Refining a Minibinder Against a Rhizophagus Myb-Type Protein

The target was a helix-turn-helix, myb-type domain-containing protein from the fungus Rhizophagus, possibly a single domain of the full protein.

Target sequence: MPRASFNKDIDAIIVNTMKIFHHRSDCFDIISKKIPDRNKRQIVFRWRNTLDPRLCGDSLTLQEKNFIDNEIFVYLNCNKIINWRKIIENVERHFGRRHGDRKLKYYWFKVKKYQREITGVAKEPMFAPAFNNNPFKMHPIF

Its binding site was largely helical and rich in arginine and lysine, interspersed with aromatic side chains. The binder was a 76-residue minibinder with three helices.

Starting binder sequence: MTEDELERAAMEQLLDEYFDAEEREFYAPFVREYFELKRMIRNGIPLSEGEEELFRFARQEVEEMLEEVKEEIEEQ

Co-folded model of the target and the binder:
């Protein structure tokens, strides 16, 4: 059976606990003990991408996109694993806007996917969704 | 059913078993692209430089997903 999603009551526990304990390194362990039927990983994911009140709801600007591209380029040129948390923090420091992991990762994924599509390397990917707008394409960051 | 289709179905079953709907929506496109590009490699179709980067990115996300499943199993 799929794991249960979050609801208003659980979200409130996360948000209210973070108001008190956000400065502690064990804050998610504290939250996890209050919500035993969700694991810590789910709670962290929910906070970082949905509940954190610092999150900006707007699309990435062109300037943010260019900055993110340059940050990723440095990791790739050094054959390093991309540190998305560090890039999020650097964007916030430079532009004053905090974005979630999902928004940045989907931005980069869409860039690489579009580059692949315009090169015509694969057999025409338009087989499937020329007529519909599947959940992948419905992501609001576009 | 091909070996790639079985492997992908097994991966999607892990998503269904260990992740909630929000997490599954997040990982699903990476899993899809990973297997599409992996199949090209397996069939000897060369990847462009951009496709190599996309494959490495999708693989990184899939590997992160699998590590999270492994950690959850070990905590049980």
């Amino acid at each position: 059976m799929p794991r249960a999603s979050f609801n208003k009551d659980i979200d409130a526990i996360i948000v209210n606990t973070m108001k008190i304990f956000h400065h502690r390194s064990d804050c998610f362990d504290i939250i996890s003990k209050k919500i035993p039927d969700r694991n810590k990983r789910q709670i962290v994911f929910r906070w970082r991408n949905t509940l954190d009140p610092r999150l900006c709801g707007d699309s990435l600007t062109l300037q943010e996109k260019n900055f993110i591209d340059n940050e990723i380029f440095v990791y790739l040129n050094c054959n390093k694993i991309i540190n998305w948390r560090k890039i999020i923090e650097n964007v916030e420091r430079h532009f004053g806007r905090r974005h979630g992991d999902r928004k940045l990762k989907y931005y980069w994924f869409k860039v690489k996917k579009y580059q692949r599509e315009i090169t015509g390397v694969a057999k025409e990917p338009m087989f499937a969704p020329a007529f519909n707008n599947n959940p992948f394409k419905m992501h609001p960051i576009f | 059913m091909t070996e790639d289709e079985l492997e992908r179905a097994a991966m999607e079953q892990l998503l269904d078993e260990y992740f909630d709907a929000e997490e599954r929506e997040f990982y699903a496109p990476f899993v899809r692209e990973y297997f599409e590009l992996k199949r090209m490699i397996r069939n000897g179709i060369p990847l462009s430089e951009g496709e190599e980067e996309l494959f490495r990115f999708a693989r990184q996300e899939v590997e992160e997903m699998l590590e999270e499943v492994k950690e959850e199993i070990e905590e049980q």

All structures were computed, and changes in binding reflect how a structure prediction model rated each variant's interface, rather than any measurement. Each design made substitutions in the best binder so far, called the working design, and was compared with it.

The first design changed Asp20 to Glu, in the loop after the binder's first helix, and was a poorer predicted binder. Aspartate had touched target Arg3 and hydrogen-bonded to target Gln42. The longer glutamate kept only the Arg3 contact, and the binder shifted, losing the salt bridge from its Glu25 to target Arg102. The starting sequence was retained.

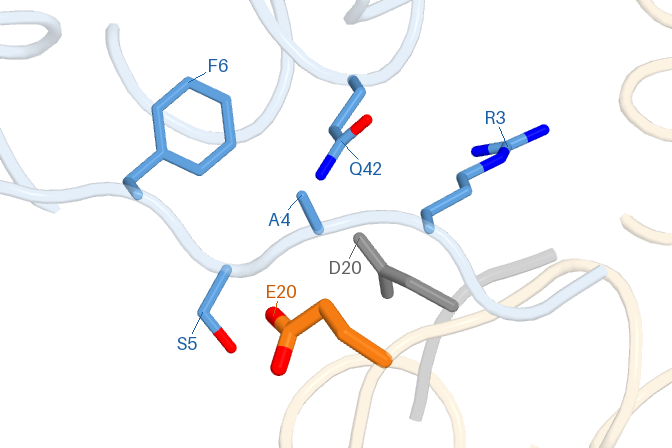
Asp20 to Glu near target Arg3 and Gln42, with the old side chain in gray, the new one in orange and target residues in blue. In every panel, a dashed line is a polar contact in that particular model; the text goes by what most predictions agree on, which may be fewer bonds.

Changing Pro29 to Glu, in the second helix, gave a better predicted binder. Proline had rested against target Tyr106 and Phe109; glutamate kept the Phe109 contact and formed a salt bridge with target Lys110. Proline also lacks the backbone NH needed for regular helical hydrogen bonding, so its removal may itself have helped. This became the working design.

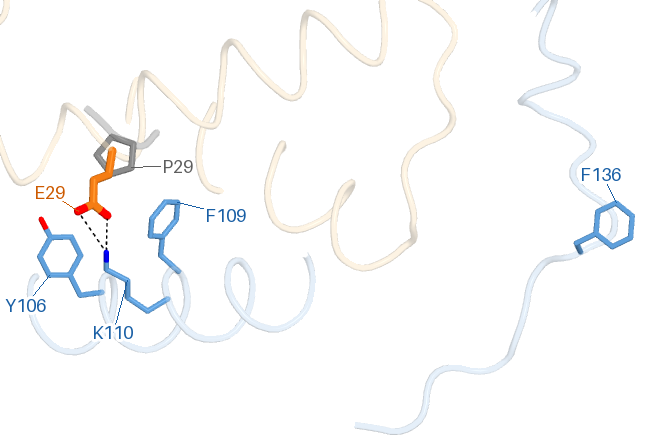
Pro29 to Glu with target Tyr106, Phe109 and Lys110.

With Glu61 to Tyr, in the third helix, the design was a far poorer predicted binder and was discarded. Glutamate had hydrogen-bonded to target Trp84 and paired with target Lys105. The variant could not be placed reliably on the target, but a bulky, uncharged ring plausibly fitted this polar spot badly.

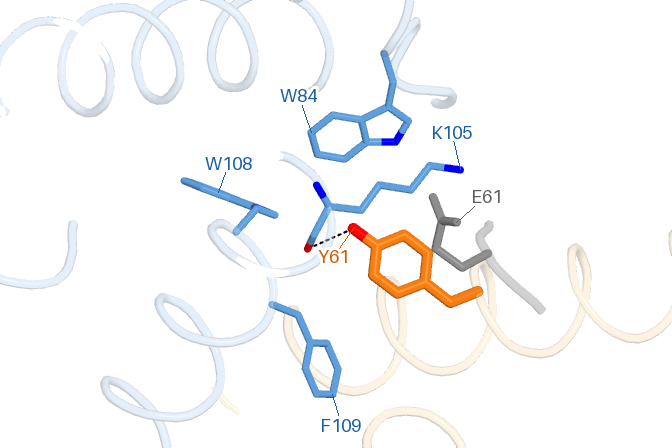
Glu61 to Tyr with target Trp84, Lys105, Trp108 and Phe109.

The next design combined Ile45 to Glu, Glu51 to Lys, Glu53 to Asp and Glu68 to Tyr. It was a comparable predicted binder and was not kept. The pose shifted, loop residue 45 left target Pro125, and the charge reversal at 51 removed a salt bridge to target Arg116. Binder Asp53 still paired with target Lys112, and Tyr68 still lay against target Arg41.

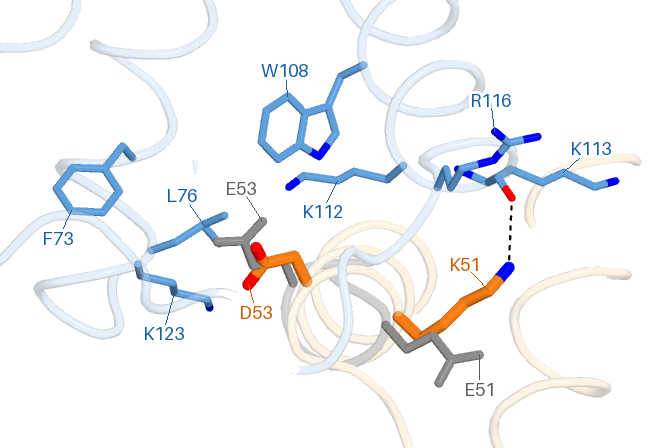
Glu53 to Asp and Glu51 to Lys with target Leu76, Trp108, Lys112 and Arg116.

Phe26 to Met, in the second helix, produced a better predicted binder and was carried forward. Methionine preserved the ring's contacts with target Phe45, Arg102 and Tyr106, gave up Lys105, and made a backbone hydrogen bond to Tyr106. Binder Glu29 now hydrogen-bonded to that tyrosine too. The slimmer, flexible side chain may have let the helix settle more closely.

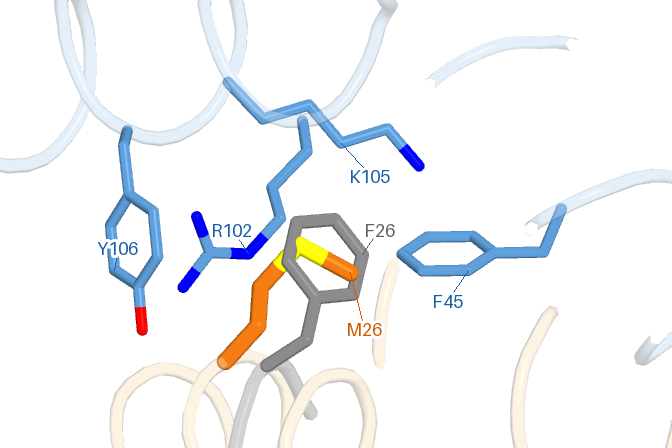
Phe26 to Met with target Phe45, Arg102, Lys105 and Tyr106.

Together, Glu25 to Leu, Tyr27 to Gln, Glu33 to Gln and Glu61 to Asp made a much poorer predicted binder, which was dropped. No dependable complex emerged. Binder residues 25 and 27 had only grazed the target, whereas Glu33 and Glu61 had formed salt bridges with target Arg116 and Lys105. Neutralizing one acid and shortening the other were plausible causes, though neither was isolated.

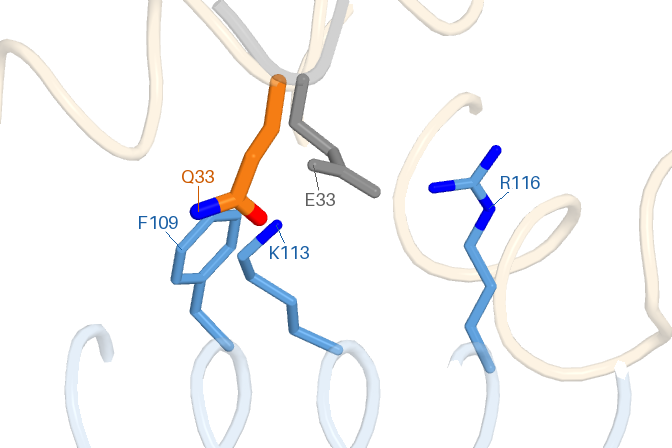
Glu33 to Gln, laid onto the earlier design's pose, with target Phe109, Lys113 and Arg116.

Arg56 to Lys left the design neither a better nor a poorer predicted binder. Lysine, also long and positive, preserved this third-helix position's hydrogen bond to the backbone of target Leu76 and added one to target Asn79. Either side chain seemed able to serve, and arginine stayed.

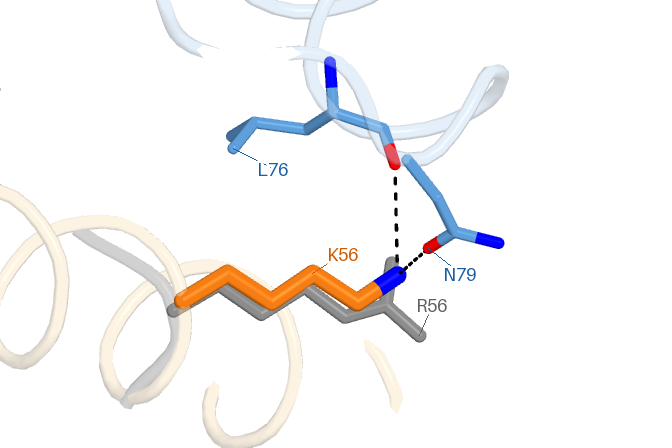
Arg56 to Lys with target Leu76 and Asn79.

Near the end of the third helix, Glu72 to Asp gave an equivalent predicted binder. The shorter acid maintained the salt bridge to target Arg3 and the hydrogen bond to target Asn39, and also paired with target Arg41. With several partners nearby, length apparently mattered little. Glutamate was retained.

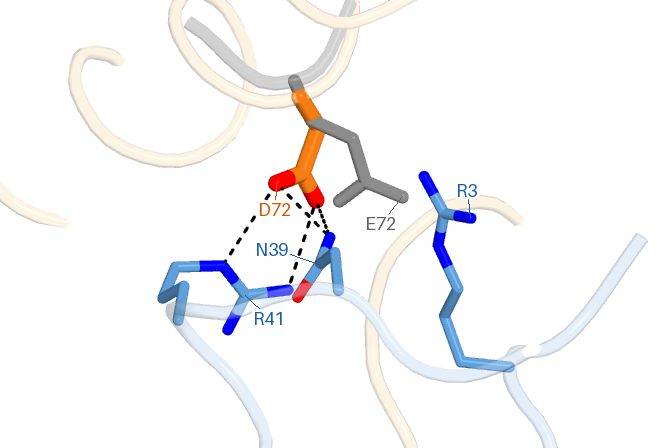
Glu72 to Asp with target Arg3, Asn39 and Arg41.

A design carrying Asp20 to Glu, Gly50 to Val, Glu53 to Leu and Glu61 to Gln was a better predicted binder. Where glycine had made no consistent contact, valine met target Lys112, Gln115 and Arg116, whose side chains offer hydrocarbon surface below their polar tips. Leucine gave up a salt bridge to Lys112 but nestled among target Phe73, Leu76 and Trp108, a patch suited to a nonpolar group. Binder Gln61 held target Lys105 through a hydrogen bond, and Glu20 lay against target Arg3.

All four substitutions entered the working design. The added nonpolar contact was a reasonable explanation, but no single change could be credited. Glu20, unfavorable by itself earlier, may simply have been carried along.

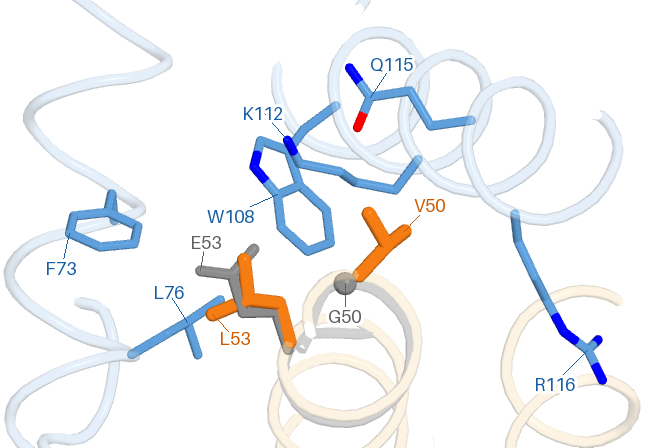
Glu53 to Leu and Gly50 to Val with target Phe73, Leu76, Trp108, Lys112, Gln115 and Arg116.

Combining Tyr18 to Met, Phe19 to Ala, Glu22 to Asp and Gln61 to Glu yielded a poorer predicted binder, which was set aside. Alanine lost the ring's contact with target Arg41, although binder Met18 now reached that residue, and the shorter acid at 22 lost its salt bridge to target Arg102. Binder Glu61 regained its bonds to target Trp84 and Lys105, evidently without rescuing the set.

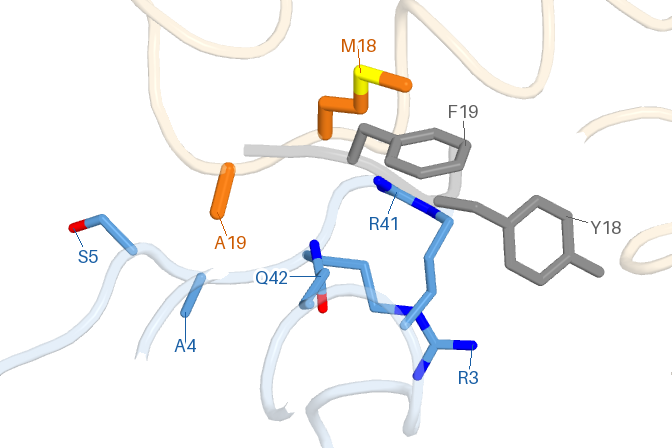
Phe19 to Ala and Tyr18 to Met, with the old binder laid onto the new pose, near target Arg3, Arg41 and Gln42.

Tyr18 to Asp, Glu23 to Met, Met26 to Ile and Met40 to Glu also made a poorer predicted binder and were not adopted. The new acids at 18 and 40 paired with target Arg3 and Arg116, respectively. However, binder Met23 could not keep the salt bridge to target Arg41, and the branched Ile26 lacked the backbone hydrogen bond to target Tyr106. New charge pairs did not guarantee a gain.

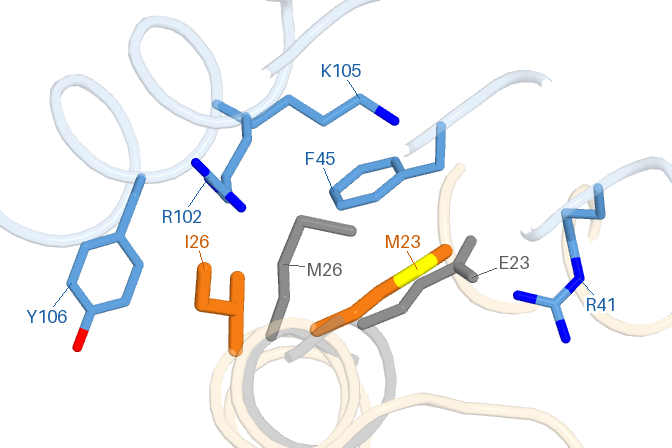
Met26 to Ile and Glu23 to Met with target Arg41, Phe45, Arg102 and Tyr106.

Glu23 to Lys, early in the second helix, gave about as good a predicted binder as the working design, which stood. Lysine still lay against target Phe45 but lost the salt bridge to target Arg41. That arginine also let go of binder Glu68 and paired with binder Glu71, suggesting that nearby acids could stand in for one another.

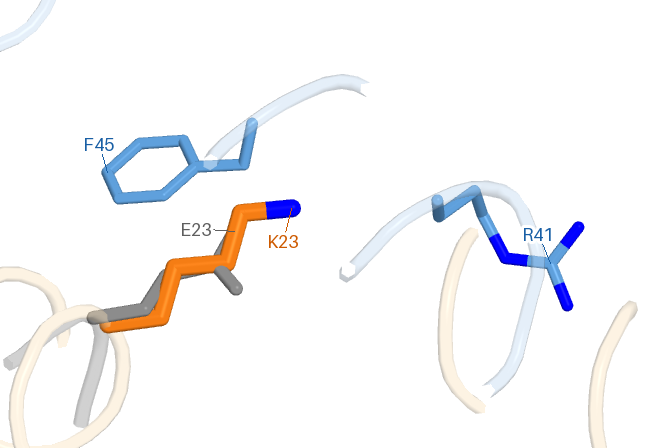
Glu23 to Lys with target Arg41 and Phe45.

After Glu25 to Ala, Glu29 to Ala, Gln61 to Asn and Glu68 to Asp, the design remained a similar predicted binder and was not kept. Binder residue 25 still only brushed target Tyr106, and Asn61 preserved the hydrogen bond to target Lys105. Salt bridges from position 29 to target Lys110 and from 68 to target Arg41 disappeared, so both seemed dispensable here.

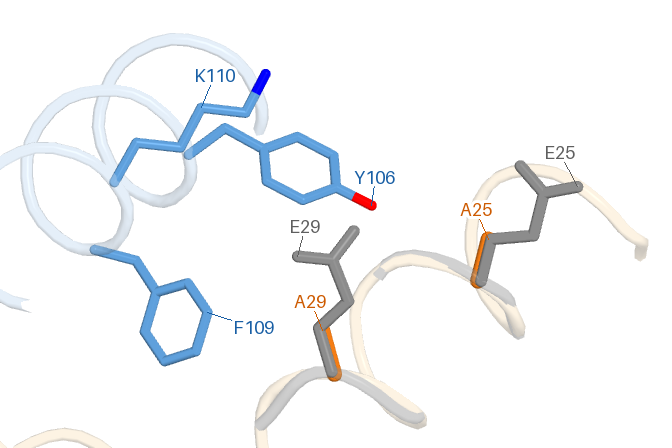
Glu29 to Ala and Glu25 to Ala with target Tyr106, Phe109 and Lys110.

Reversing a third-helix charge with Glu64 to Lys made the design no better or poorer as a predicted binder. The salt bridge to target Lys105 vanished, and the new lysine found no lasting partner. Exposed salt bridges often contribute little because water competes for both charges, which may have applied here. Glutamate stayed.

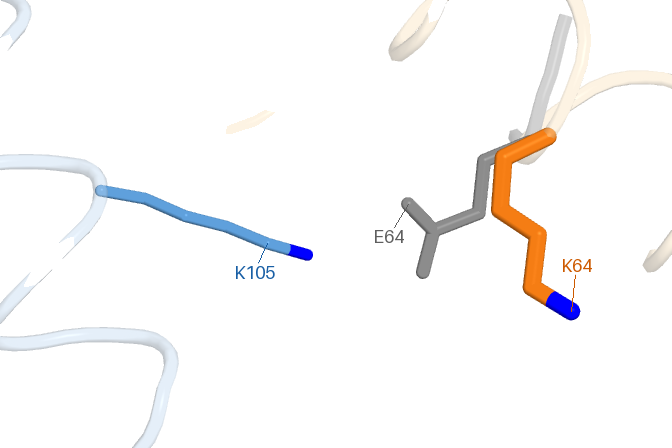
Glu64 to Lys with target Lys105.

The combination of Phe19 to Tyr, Glu23 to Lys, Glu36 to Lys and Arg56 to Thr was a far poorer predicted binder and was abandoned. Its position on the target was uncertain. Lys23 had been tolerated alone, but here the binder also lost the acid at 36 that paired with target Arg116 and the long side chain at 56 that reached target Leu76 and Asn79. Two charge reversals facing a basic surface may have been too many.

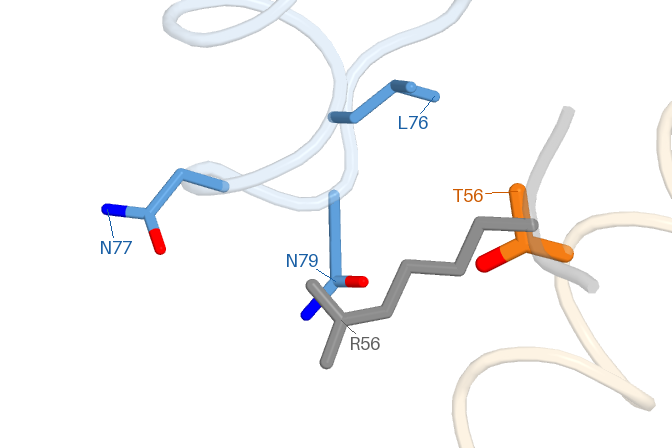
Arg56 to Thr, laid onto the earlier design's pose, with target Leu76, Asn77 and Asn79.

Phe19 to Leu resulted in a comparable predicted binder, and phenylalanine was kept. Leucine lay against target Arg41 as the ring had, suggesting that this loop position did not require aromaticity. Elsewhere, binder Met26 lost its backbone hydrogen bond to target Tyr106, so that bond alone was probably not decisive.

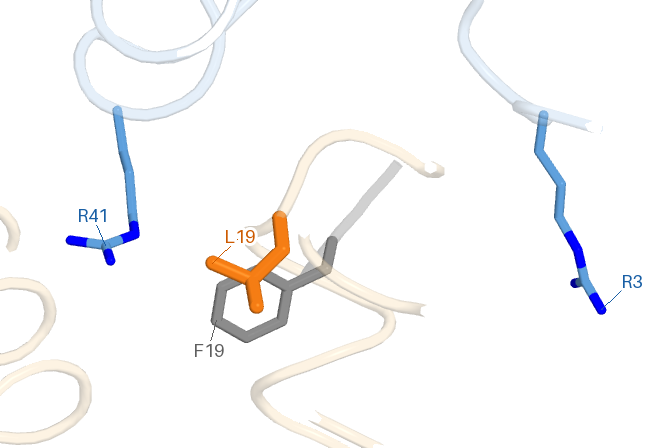
Phe19 to Leu with target Arg3 and Arg41.

Met26 to Leu, Glu29 to Met, Arg39 to Lys and Val50 to Ile together gave a much poorer predicted binder, which was not carried forward. Without a trustworthy complex, the contacts could not explain why. Binder Arg39 had made no stable contact, but the other substitutions reshaped side chains facing target Tyr106, Phe109 and Lys112, where the fit may have been sensitive.

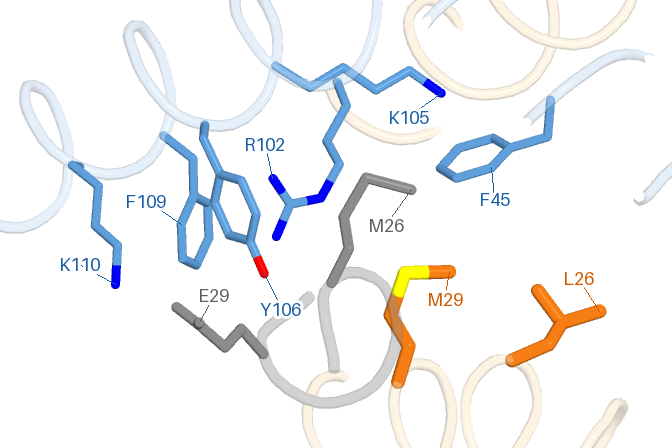
Met26 to Leu and Glu29 to Met, laid onto the earlier design's pose, with target Arg102, Tyr106, Phe109 and Lys110.

On its own, Glu29 to Ala was an equivalent predicted binder, leaving the working design unchanged. Alanine still touched target Phe109 but lost the hydrogen bond to Tyr106 and the salt bridge to Lys110. The earlier gain at this position therefore probably owed more to removing proline than to adding a charge.

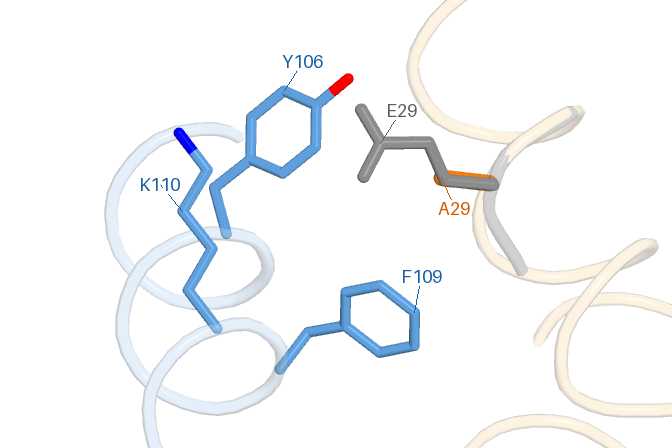
Glu29 to Ala with target Tyr106, Phe109 and Lys110.

The best design overall carried Asp20 to Glu, Phe26 to Met, Pro29 to Glu, Gly50 to Val, Glu53 to Leu and Glu61 to Gln. It was a far better predicted binder than the starting sequence, with a confidently modelled interface.

Final binder sequence: MTEDELERAAMEQLLDEYFEAEEREMYAEFVREYFELKRMIRNGIPLSEVEELLFRFARQQVEEMLEEVKEEIEEQ

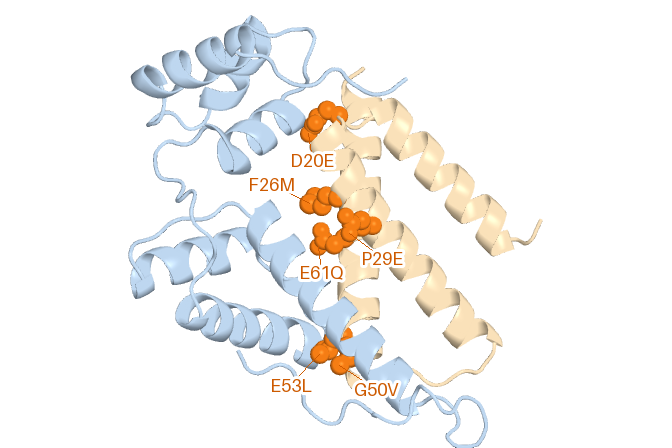
The whole final complex, with the target in pale blue, the binder in pale orange and side chains that differ from the start as orange spheres.

The predictions favored a nonpolar center contributed by the binder's second and third helices. Flexible Met26 lay against target Arg102 and Tyr106, while Phe30, Leu54 and Phe57, which were never varied, gathered around target Phe109. Binder Leu53 covered the target's Phe73, Leu76 and Trp108 patch, and Val50 extended the contact toward target Arg116, although these two were only introduced as part of a group.

Around that center, the predictions favored a helix-compatible residue such as glutamate or alanine at binder position 29, a long donor such as arginine or lysine at 56, and a modestly sized polar side chain such as glutamine at 61. Binder acids at 22, 33, 36, 51 and 72 complemented the target's arginines, while individual salt bridges from 23, 29 and 64 proved expendable in the models. The predictions argued against proline at 29, tyrosine at 61 and lengthening Asp20 on its own, and, less certainly, against branched replacements for Met26 or several charge reversals facing this basic surface.